# A minibinder for a FRIGIDA-like protein

The target is a FRIGIDA-like protein, or possibly one domain of it, from the legume tribe Trifolieae.

Target sequence: MYLFYFLNGLINCEMFNFVKHLINRKQIVAAVRFSCAYNLDDKDHLVDMLREHVQNVKLICESSCKKTNSIEIKDKARDQEIASLGTVLQCISDNNLESTGQLHKEIDYRILELKAHKGN

The site is mostly helical. It includes the target's nonpolar Met15, Phe18, Leu22 and Phe34, along with Tyr38 and the charged Glu14, Arg25, Arg33 and Asp94. The binder has 69 residues and three helices.

Starting binder: MIDLSKLTYEELVTLLKEGVEEVKEGKGDVYKIKNYIIHILIHQYIAAKKEGDEEKIEKAFDLAEEVFN

In silico complex, binder last:
């Protein structure tokens, strides 16, 4: 039991380290998926991480759009955000992370907003 | 439902190869394949850390980015 418990503790430490590195590399969706697979965190905290990530990708897109008048460059930034939001939606669905669906609805609205702005 | 955390690296690689063949045949479940990859990456990361092989460590993070982001 002691040796087994020690070895399990070491494995859990390496899993937390891997997830921490993913977060530091801004690979948030991967970090959430690994946390779900190994039960490393509670669902409410994982949803909060995804919400922060959604806000960050929005800020990146808005910053990119402000730096140019080129419709082509703006639309590439919008497509990149839409793709990122899609990976968040899939992650929420695959891991059953929400009971209320609040973040899902916020993402759906943002995707519609981005599509409405394309070509402008 | 198989507990993937109890499988060996070789068993996970076998399941991944079988899952990829199912996807090529139009029968596959991409979610199952992503779960196999999650567990394979942890095995690779732990092994690379034990060896001190920083190139393999970086490849594990790069693959995680490619597959999940």
């Amino acid at each position: 039991m002691y040796l087994f418990y020690f070895l399990n503790g070491l494995i859990n430490c390496e899993m937390f380290n891997f997830v921490k590195h993913l977060i530091n590399r801004k690979q948030i969706v991967a970090a959430v998926r690994f946390s779900c697979a190994y039960n490393l965190d509670d669902k409410d905290h994982l949803v909060d991480m995804l919400r922060e990530h959604v806000q960050n990708v929005k800020l990146i897109c808005e910053s990119s759009c402000k730096k140019t008048n080129s419709i082509e460059i703006k639309d590439k930034a919008r497509d990149q955000e839409i793709a990122s939001l899609g990976t968040v939606l899939q992650c929420i669905s695959d891991n059953n992370l929400e009971s209320t669906g609040q973040l899902h609805k916020e993402i759906d609205y943002r995707i519609l907003e981005l599509k409405a702005h394309k070509g402008n | 439902m198989i507990d993937l955390s109890k499988l060996t690296y070789e068993e996970l690689v076998t399941l991944l190869k079988e899952g990829v063949e199912e996807v090529k045949e139009g029968k596959g479940d991409v979610y199952k394949i992503k779960n196999y990859i999650i567990h394979i990456l942890i095995h690779q990361y732990i092994a690379a850390k034990k060896e001190g092989d920083e190139e393999k460590i970086e490849k594990a993070f790069d693959l995680a980015e490619e597959v999940f982001n």

Each trial makes one or more swaps in the baseline, the best design up to that point. All structures and changes in binding come from computation, not from experiment.

## The binder's periphery

Ser5→Asp/Glu58→Arg ranks lower than the starting design. Position 5 lies in a binder loop and position 58 in helix 3. Neither design can be placed reliably on the target, so no contacts explain the difference, and the starting design remains the baseline.

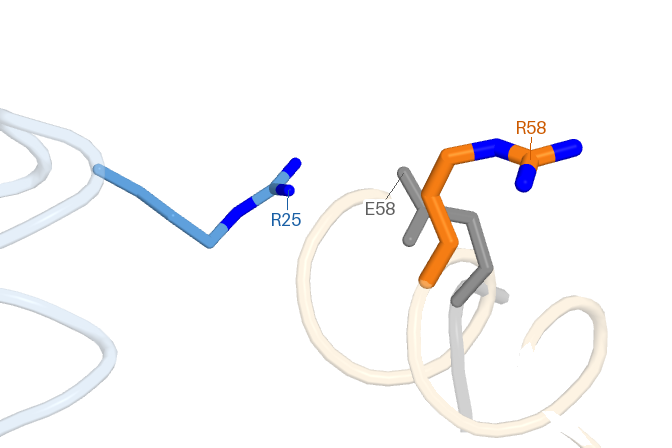
Glu58→Arg near the target's Arg25, with the old side chain in gray, the new one in orange and the target in blue. Throughout, dashed lines are the polar contacts of just the one model drawn; a bond that most other predictions lack is treated as absent in the text.

With Val30→Glu, in helix 2, predicted binding is far stronger. The binder now settles into a defined position, although Glu30 itself makes no lasting contact with the target. The effect is probably indirect, perhaps because glutamate suits an exposed helical position better than valine. This design becomes the baseline.

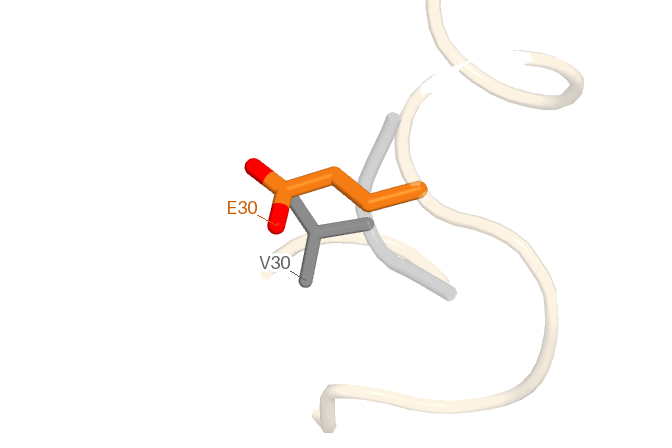
Val30→Glu, with no target residue near enough to be drawn.

## Helix 2 along the target

Ile38→Val ranks lower. The binder's Ile38 lies against the target's Arg33, Phe34, Ala37 and Tyr38, whereas valine reaches only Phe34 and Tyr38. Being one carbon shorter, it probably leaves part of this surface unfilled.

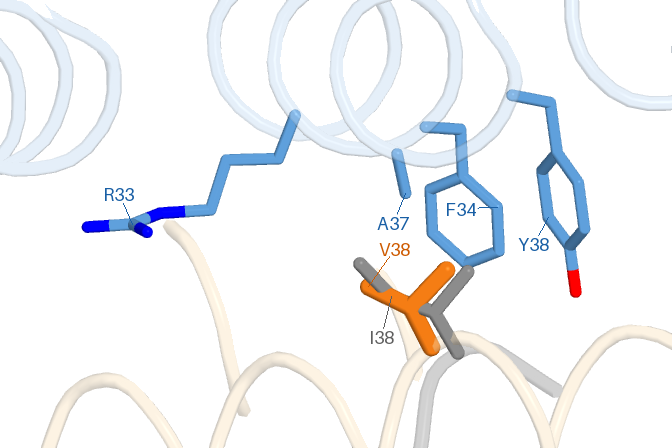
Ile38→Val beside the target's Arg33, Phe34, Ala37 and Tyr38.

Lys49→Arg leaves predicted binding about the same. Lysine rests against the target's Glu14 and forms a salt bridge with it. Arginine keeps the bridge without the close packing, and the binder's Ile42 loses touch with the target's Phe34. Either positive side chain seems to serve, and the baseline keeps lysine.

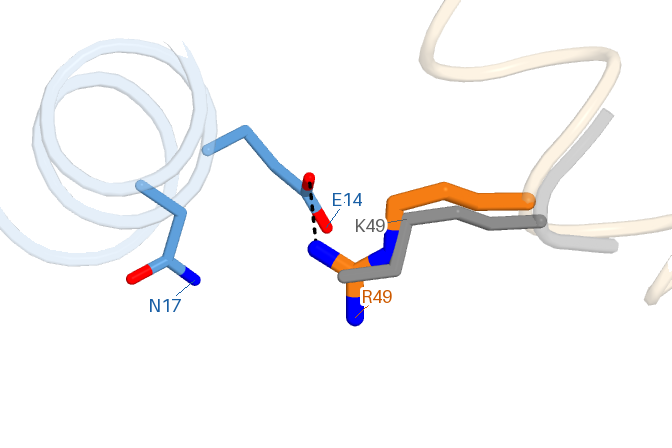
Lys49→Arg near the target's Glu14 and Asn17.

Predicted binding is weaker with Ile42→Phe. Isoleucine sits among the target's Met15, Phe18, Phe34 and Tyr38. The larger ring reaches Ile11 and Glu14 but gives up Tyr38. Nearby, the binder's Ile38 parts from the target's Ala37 and Tyr38, and its Leu41 from Phe34. The ring appears to extend its own reach at the expense of its neighbours' fit.

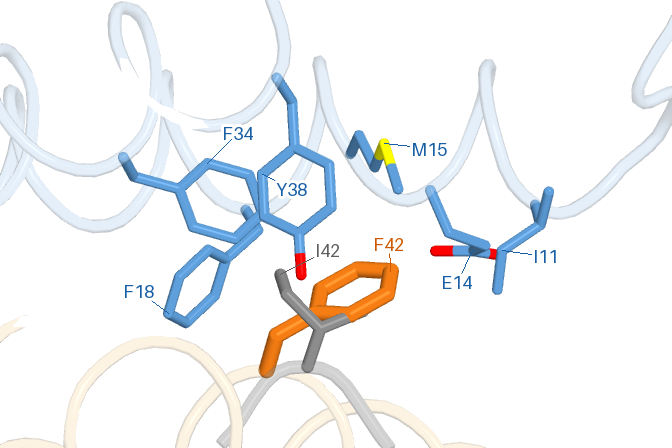
Ile42→Phe among the target's Ile11, Glu14, Met15, Phe18, Phe34 and Tyr38.

Ile38→Met/Leu41→Lys ranks far lower, and the binder no longer has a dependable placement. Both original side chains lean on the target's Phe34. Methionine is more flexible than isoleucine, and lysine brings a charge to a nonpolar contact. Either could disturb the packing, and the trial does not separate them.

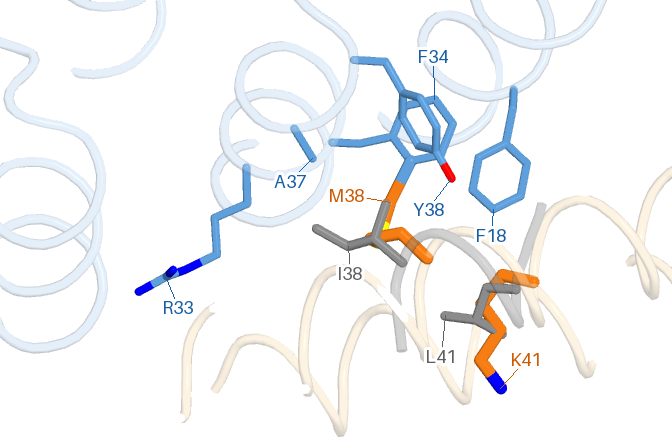
Ile38→Met/Leu41→Lys with the target's Phe18, Arg33, Phe34, Ala37 and Tyr38.

## Helix 1 and the edge near the target's Thr87 and Asp94

Gly19→Asn/Asn69→Ser gives far stronger predicted binding. Position 19, in helix 1, stays off the target before and after, and the binder's terminal residue only grazes the target's Thr87 as either asparagine or serine. Elsewhere, the binder's Ala64 gains contact with the target's Phe34. Replacing a flexible glycine might steady helix 1, but the contacts explain little and neither swap can be credited alone. Both enter the baseline.

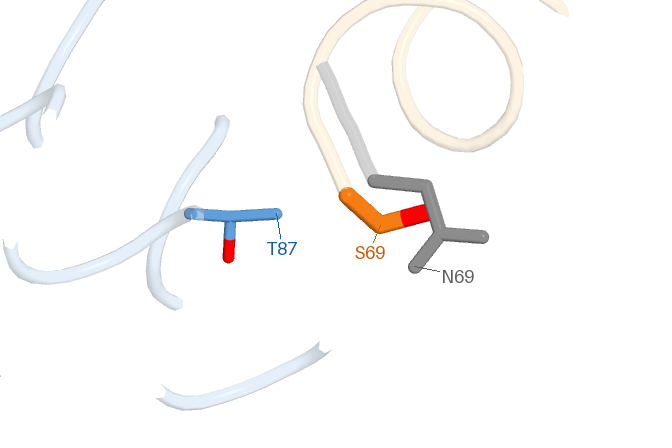
Asn69→Ser near the target's Thr87.

Tyr31→Lys, in helix 2, ranks about level with the baseline. Tyrosine rests against the target's Asp94. Lysine does too, and adds a hydrogen bond to that residue's backbone. Such a bond may be worth little at the edge of an interface, where water competes for it. Tyrosine stays.

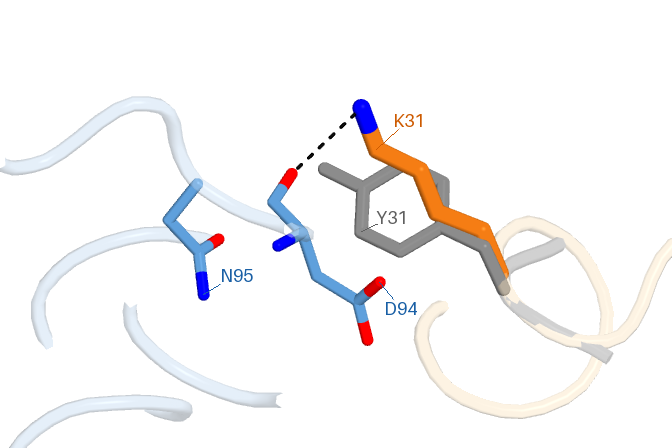
Tyr31→Lys beside the target's Asp94 and Asn95.

## Around the target's Phe18

Predicted binding is far weaker with Lys49→Tyr/Ala60→Tyr, and the binder's position becomes uncertain. The first swap removes the charge that pairs with the target's Glu14. The second puts a large ring in helix 3 where a methyl group meets the target's Phe18. Lost charge pairing and crowding are both plausible causes.

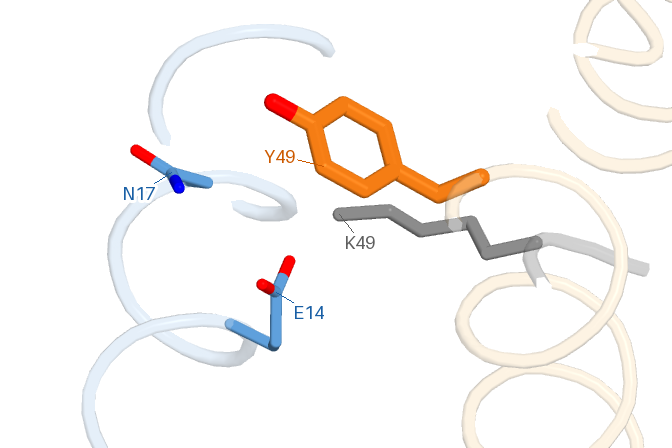
Lys49→Tyr near the target's Glu14 and Asn17.

Phe61→Thr/Ala64→Phe also ranks far lower, with no well-defined complex. In the baseline, the binder's Phe61 spans the target's Phe18, His21, Leu22 and Arg25, while its Ala64 fits against Phe18 and Phe34. Moving the ring one turn along helix 3 may leave a gap at one position and crowd the other, though their separate effects are unknown.

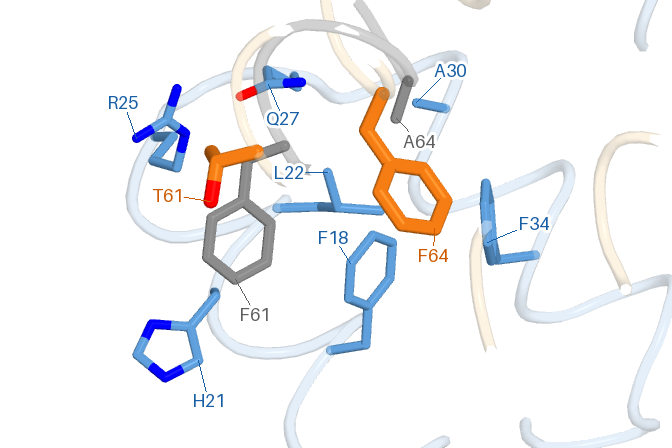
Phe61→Thr/Ala64→Phe laid onto the baseline's pose, with the target's Phe18, His21, Leu22, Arg25, Gln27, Ala30 and Phe34.

Ala60→Val weakens predicted binding. Valine still touches the target's Phe18, but the binder's Ala64 comes away from Phe18 and Phe34, and its His39 stops resting against the target's Tyr38. Even this modest added bulk may hold helix 3 off the surface, a reading that would also fit the earlier pair containing Tyr60.

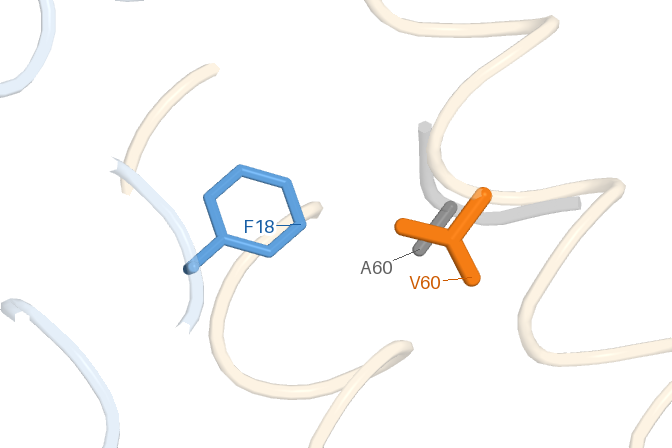
Ala60→Val against the target's Phe18.

Phe61→Val ranks far lower. Valine retains the target's Phe18, His21 and Arg25, but loses Leu22 and the backbone hydrogen bond with Gln27. The binder's Ala60 also leaves Phe18. New contacts do not compensate: the binder's Tyr45 meets the target's His21 and hydrogen-bonds to it, and its Glu65 forms a salt bridge with Arg25. The broad ring seems to fill a space that a small branched side chain cannot.

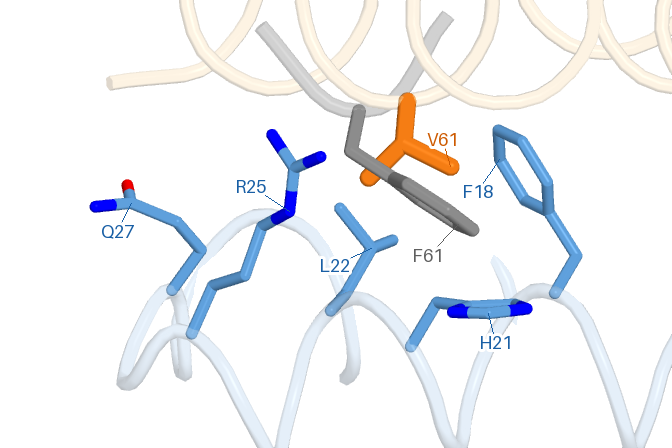
Phe61→Val with the target's Phe18, His21, Leu22, Arg25 and Gln27.

## Helix 2 from the target's Tyr38 to its flanks

With Ile38→Leu, predicted binding is weaker. Leucine keeps the target's Arg33 and Phe34 but misses Ala37 and Tyr38. The binder's His39 and Ile42 also lose their packing against Tyr38, and its Ala64 leaves Phe18. Leucine matches isoleucine in size but branches farther from the backbone, so together with the valine result this suggests that both length and shape matter.

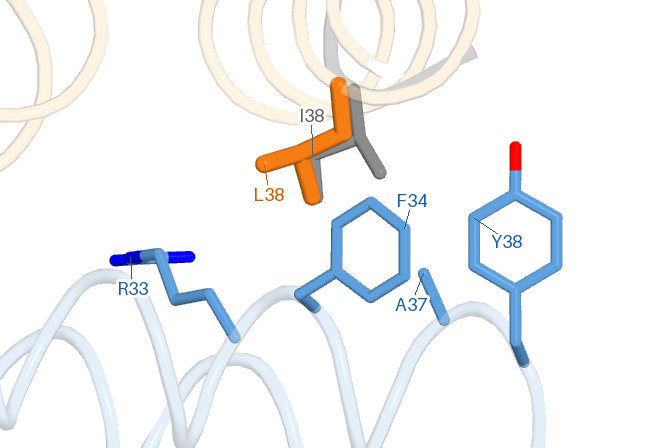
Ile38→Leu beside the target's Arg33, Phe34, Ala37 and Tyr38.

Ile38→Val/Ile46→Ala ranks far lower, and no reliable binding position emerges. Both swaps trim helix 2, one facing the target's Phe34 and Tyr38 and the other facing Glu14. Valine alone caused a smaller drop, which hints that the binder's Ile46 contributes too, although that comparison used an earlier baseline.

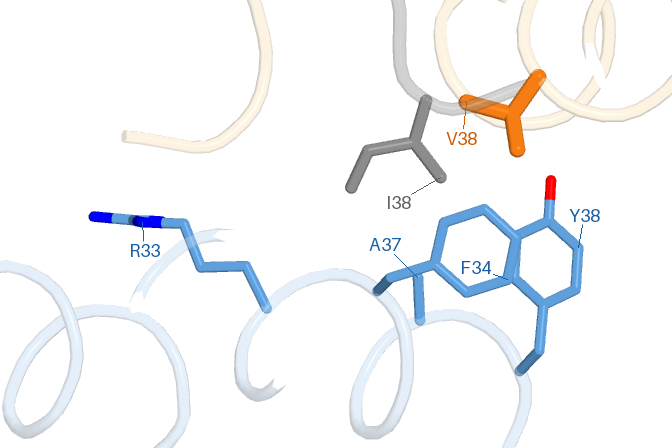
Ile38→Val with the target's Arg33, Phe34, Ala37 and Tyr38.

Tyr31→Arg makes no clear difference to predicted binding. Arginine keeps the contact with the target's Asp94 and adds a salt bridge, while the binder's Ala64 slips off the target's Phe18. As with lysine, an extra polar interaction here brings no net gain, and the baseline is unchanged.

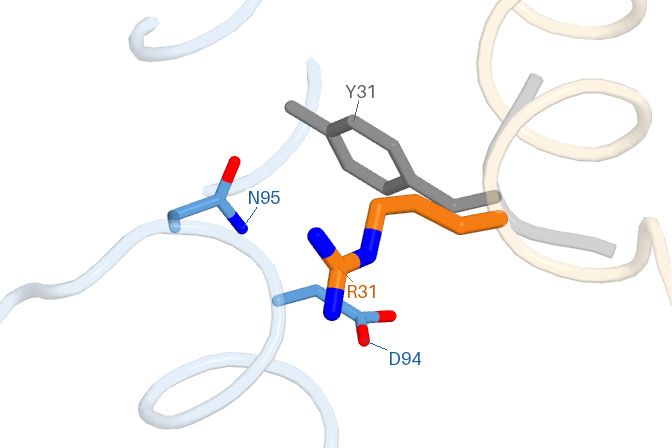
Tyr31→Arg beside the target's Asp94 and Asn95.

Predicted binding is far weaker for Ile42→Met/Lys49→Leu. Methionine touches the same target residues as isoleucine, but leucine only brushes Glu14 and cannot form the salt bridge. The binder's His39 loses its hydrogen bond to the target's Tyr38, its Ala60 and Ala64 leave Phe18, and its Lys34 comes against the like-charged Arg33. The missing bridge is a plausible cause, but the flexible methionine could also alter how the binder sits.

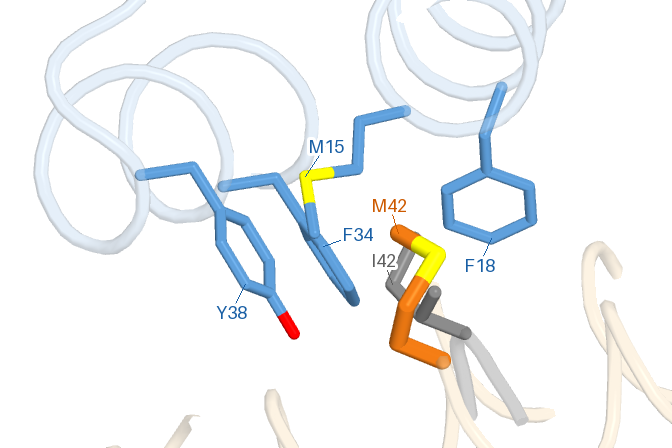
Ile42→Met among the target's Met15, Phe18, Phe34 and Tyr38.

Ile42→Thr ranks far lower. Threonine keeps the target's Met15 and Tyr38 and hydrogen-bonds to the latter, but loses Phe18 and Phe34. The binder's Ile38 loses contact with Tyr38, its His39 no longer hydrogen-bonds there, and its Ala60 leaves Phe18. Its Lys34 again meets the target's Arg33. A small polar side chain seems a poor filling for this hydrophobic patch, while the phenylalanine result suggests a limit on size as well.

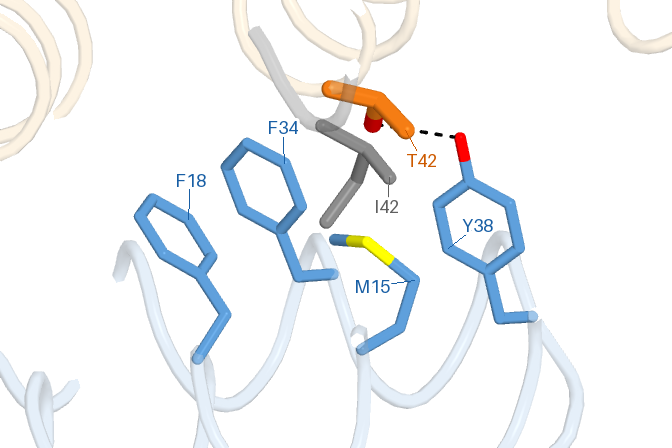
Ile42→Thr among the target's Met15, Phe18, Phe34 and Tyr38.

## Helix 3 beside the target's Arg25

Glu58→Leu leaves the ranking essentially unchanged. Glutamate forms a salt bridge with the target's Arg25, which leucine only skims. The bridge appears dispensable, perhaps because the binder's Asp62 also pairs with Arg25 in the baseline. The swap is not carried forward.

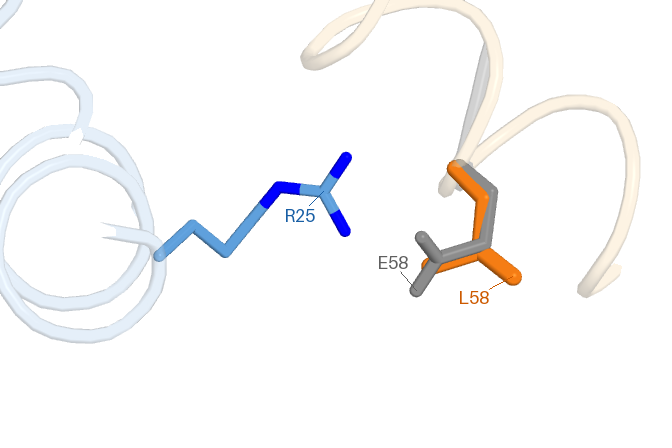
Glu58→Leu near the target's Arg25.

## The whole interface

The best design carries Gly19→Asn/Val30→Glu/Asn69→Ser. It ranks far higher than the starting design, and its interface is predicted with confidence. None of these three residues makes substantial contact with the target, so they presumably act through the binder's fold or positioning.

Final binder: MIDLSKLTYEELVTLLKENVEEVKEGKGDEYKIKNYIIHILIHQYIAAKKEGDEEKIEKAFDLAEEVFS

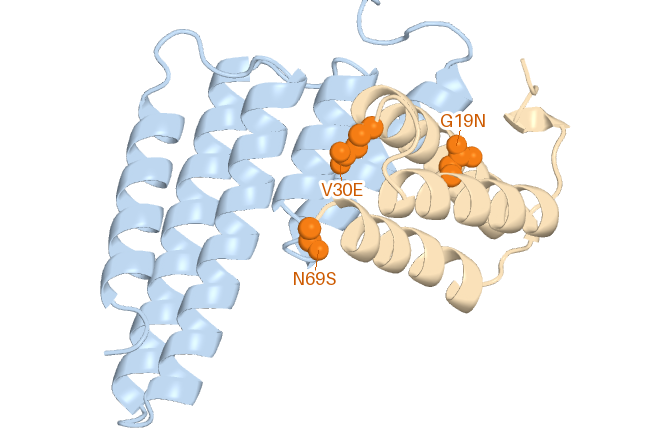
The final complex, with the target in pale blue, the binder in pale orange and the side chains that differ from the start as orange spheres.

## What the target wants from a binder

The predictions favor a close hydrophobic fit over the target's Phe18, Phe34 and Tyr38. On binder helix 2, that means isoleucine at 38 and 42. On helix 3, it means a large ring at 61 and a small alanine at 60. Leu41, Ile46 and Ala64 look worth keeping, although they were changed only in pairs. The binder's His39, Tyr45 and Phe68 also line the modelled interface but were not varied.

Opposite the target's Glu14, lysine and arginine serve about equally at binder position 49, and both pairs that removed this charge rank far lower. Binder positions 31 and 58 are more tolerant, with little gained or lost by adding or removing a salt bridge. Away from the main contacts, the predictions favor Glu30 and the combination of Asn19 and Ser69.

The swaps to avoid are those that shrink or reshape the binder's Ile38, Ile42 or Phe61, or add bulk at 60. In these models, new hydrogen bonds and salt bridges do not make up for lost packing at the centre of the site.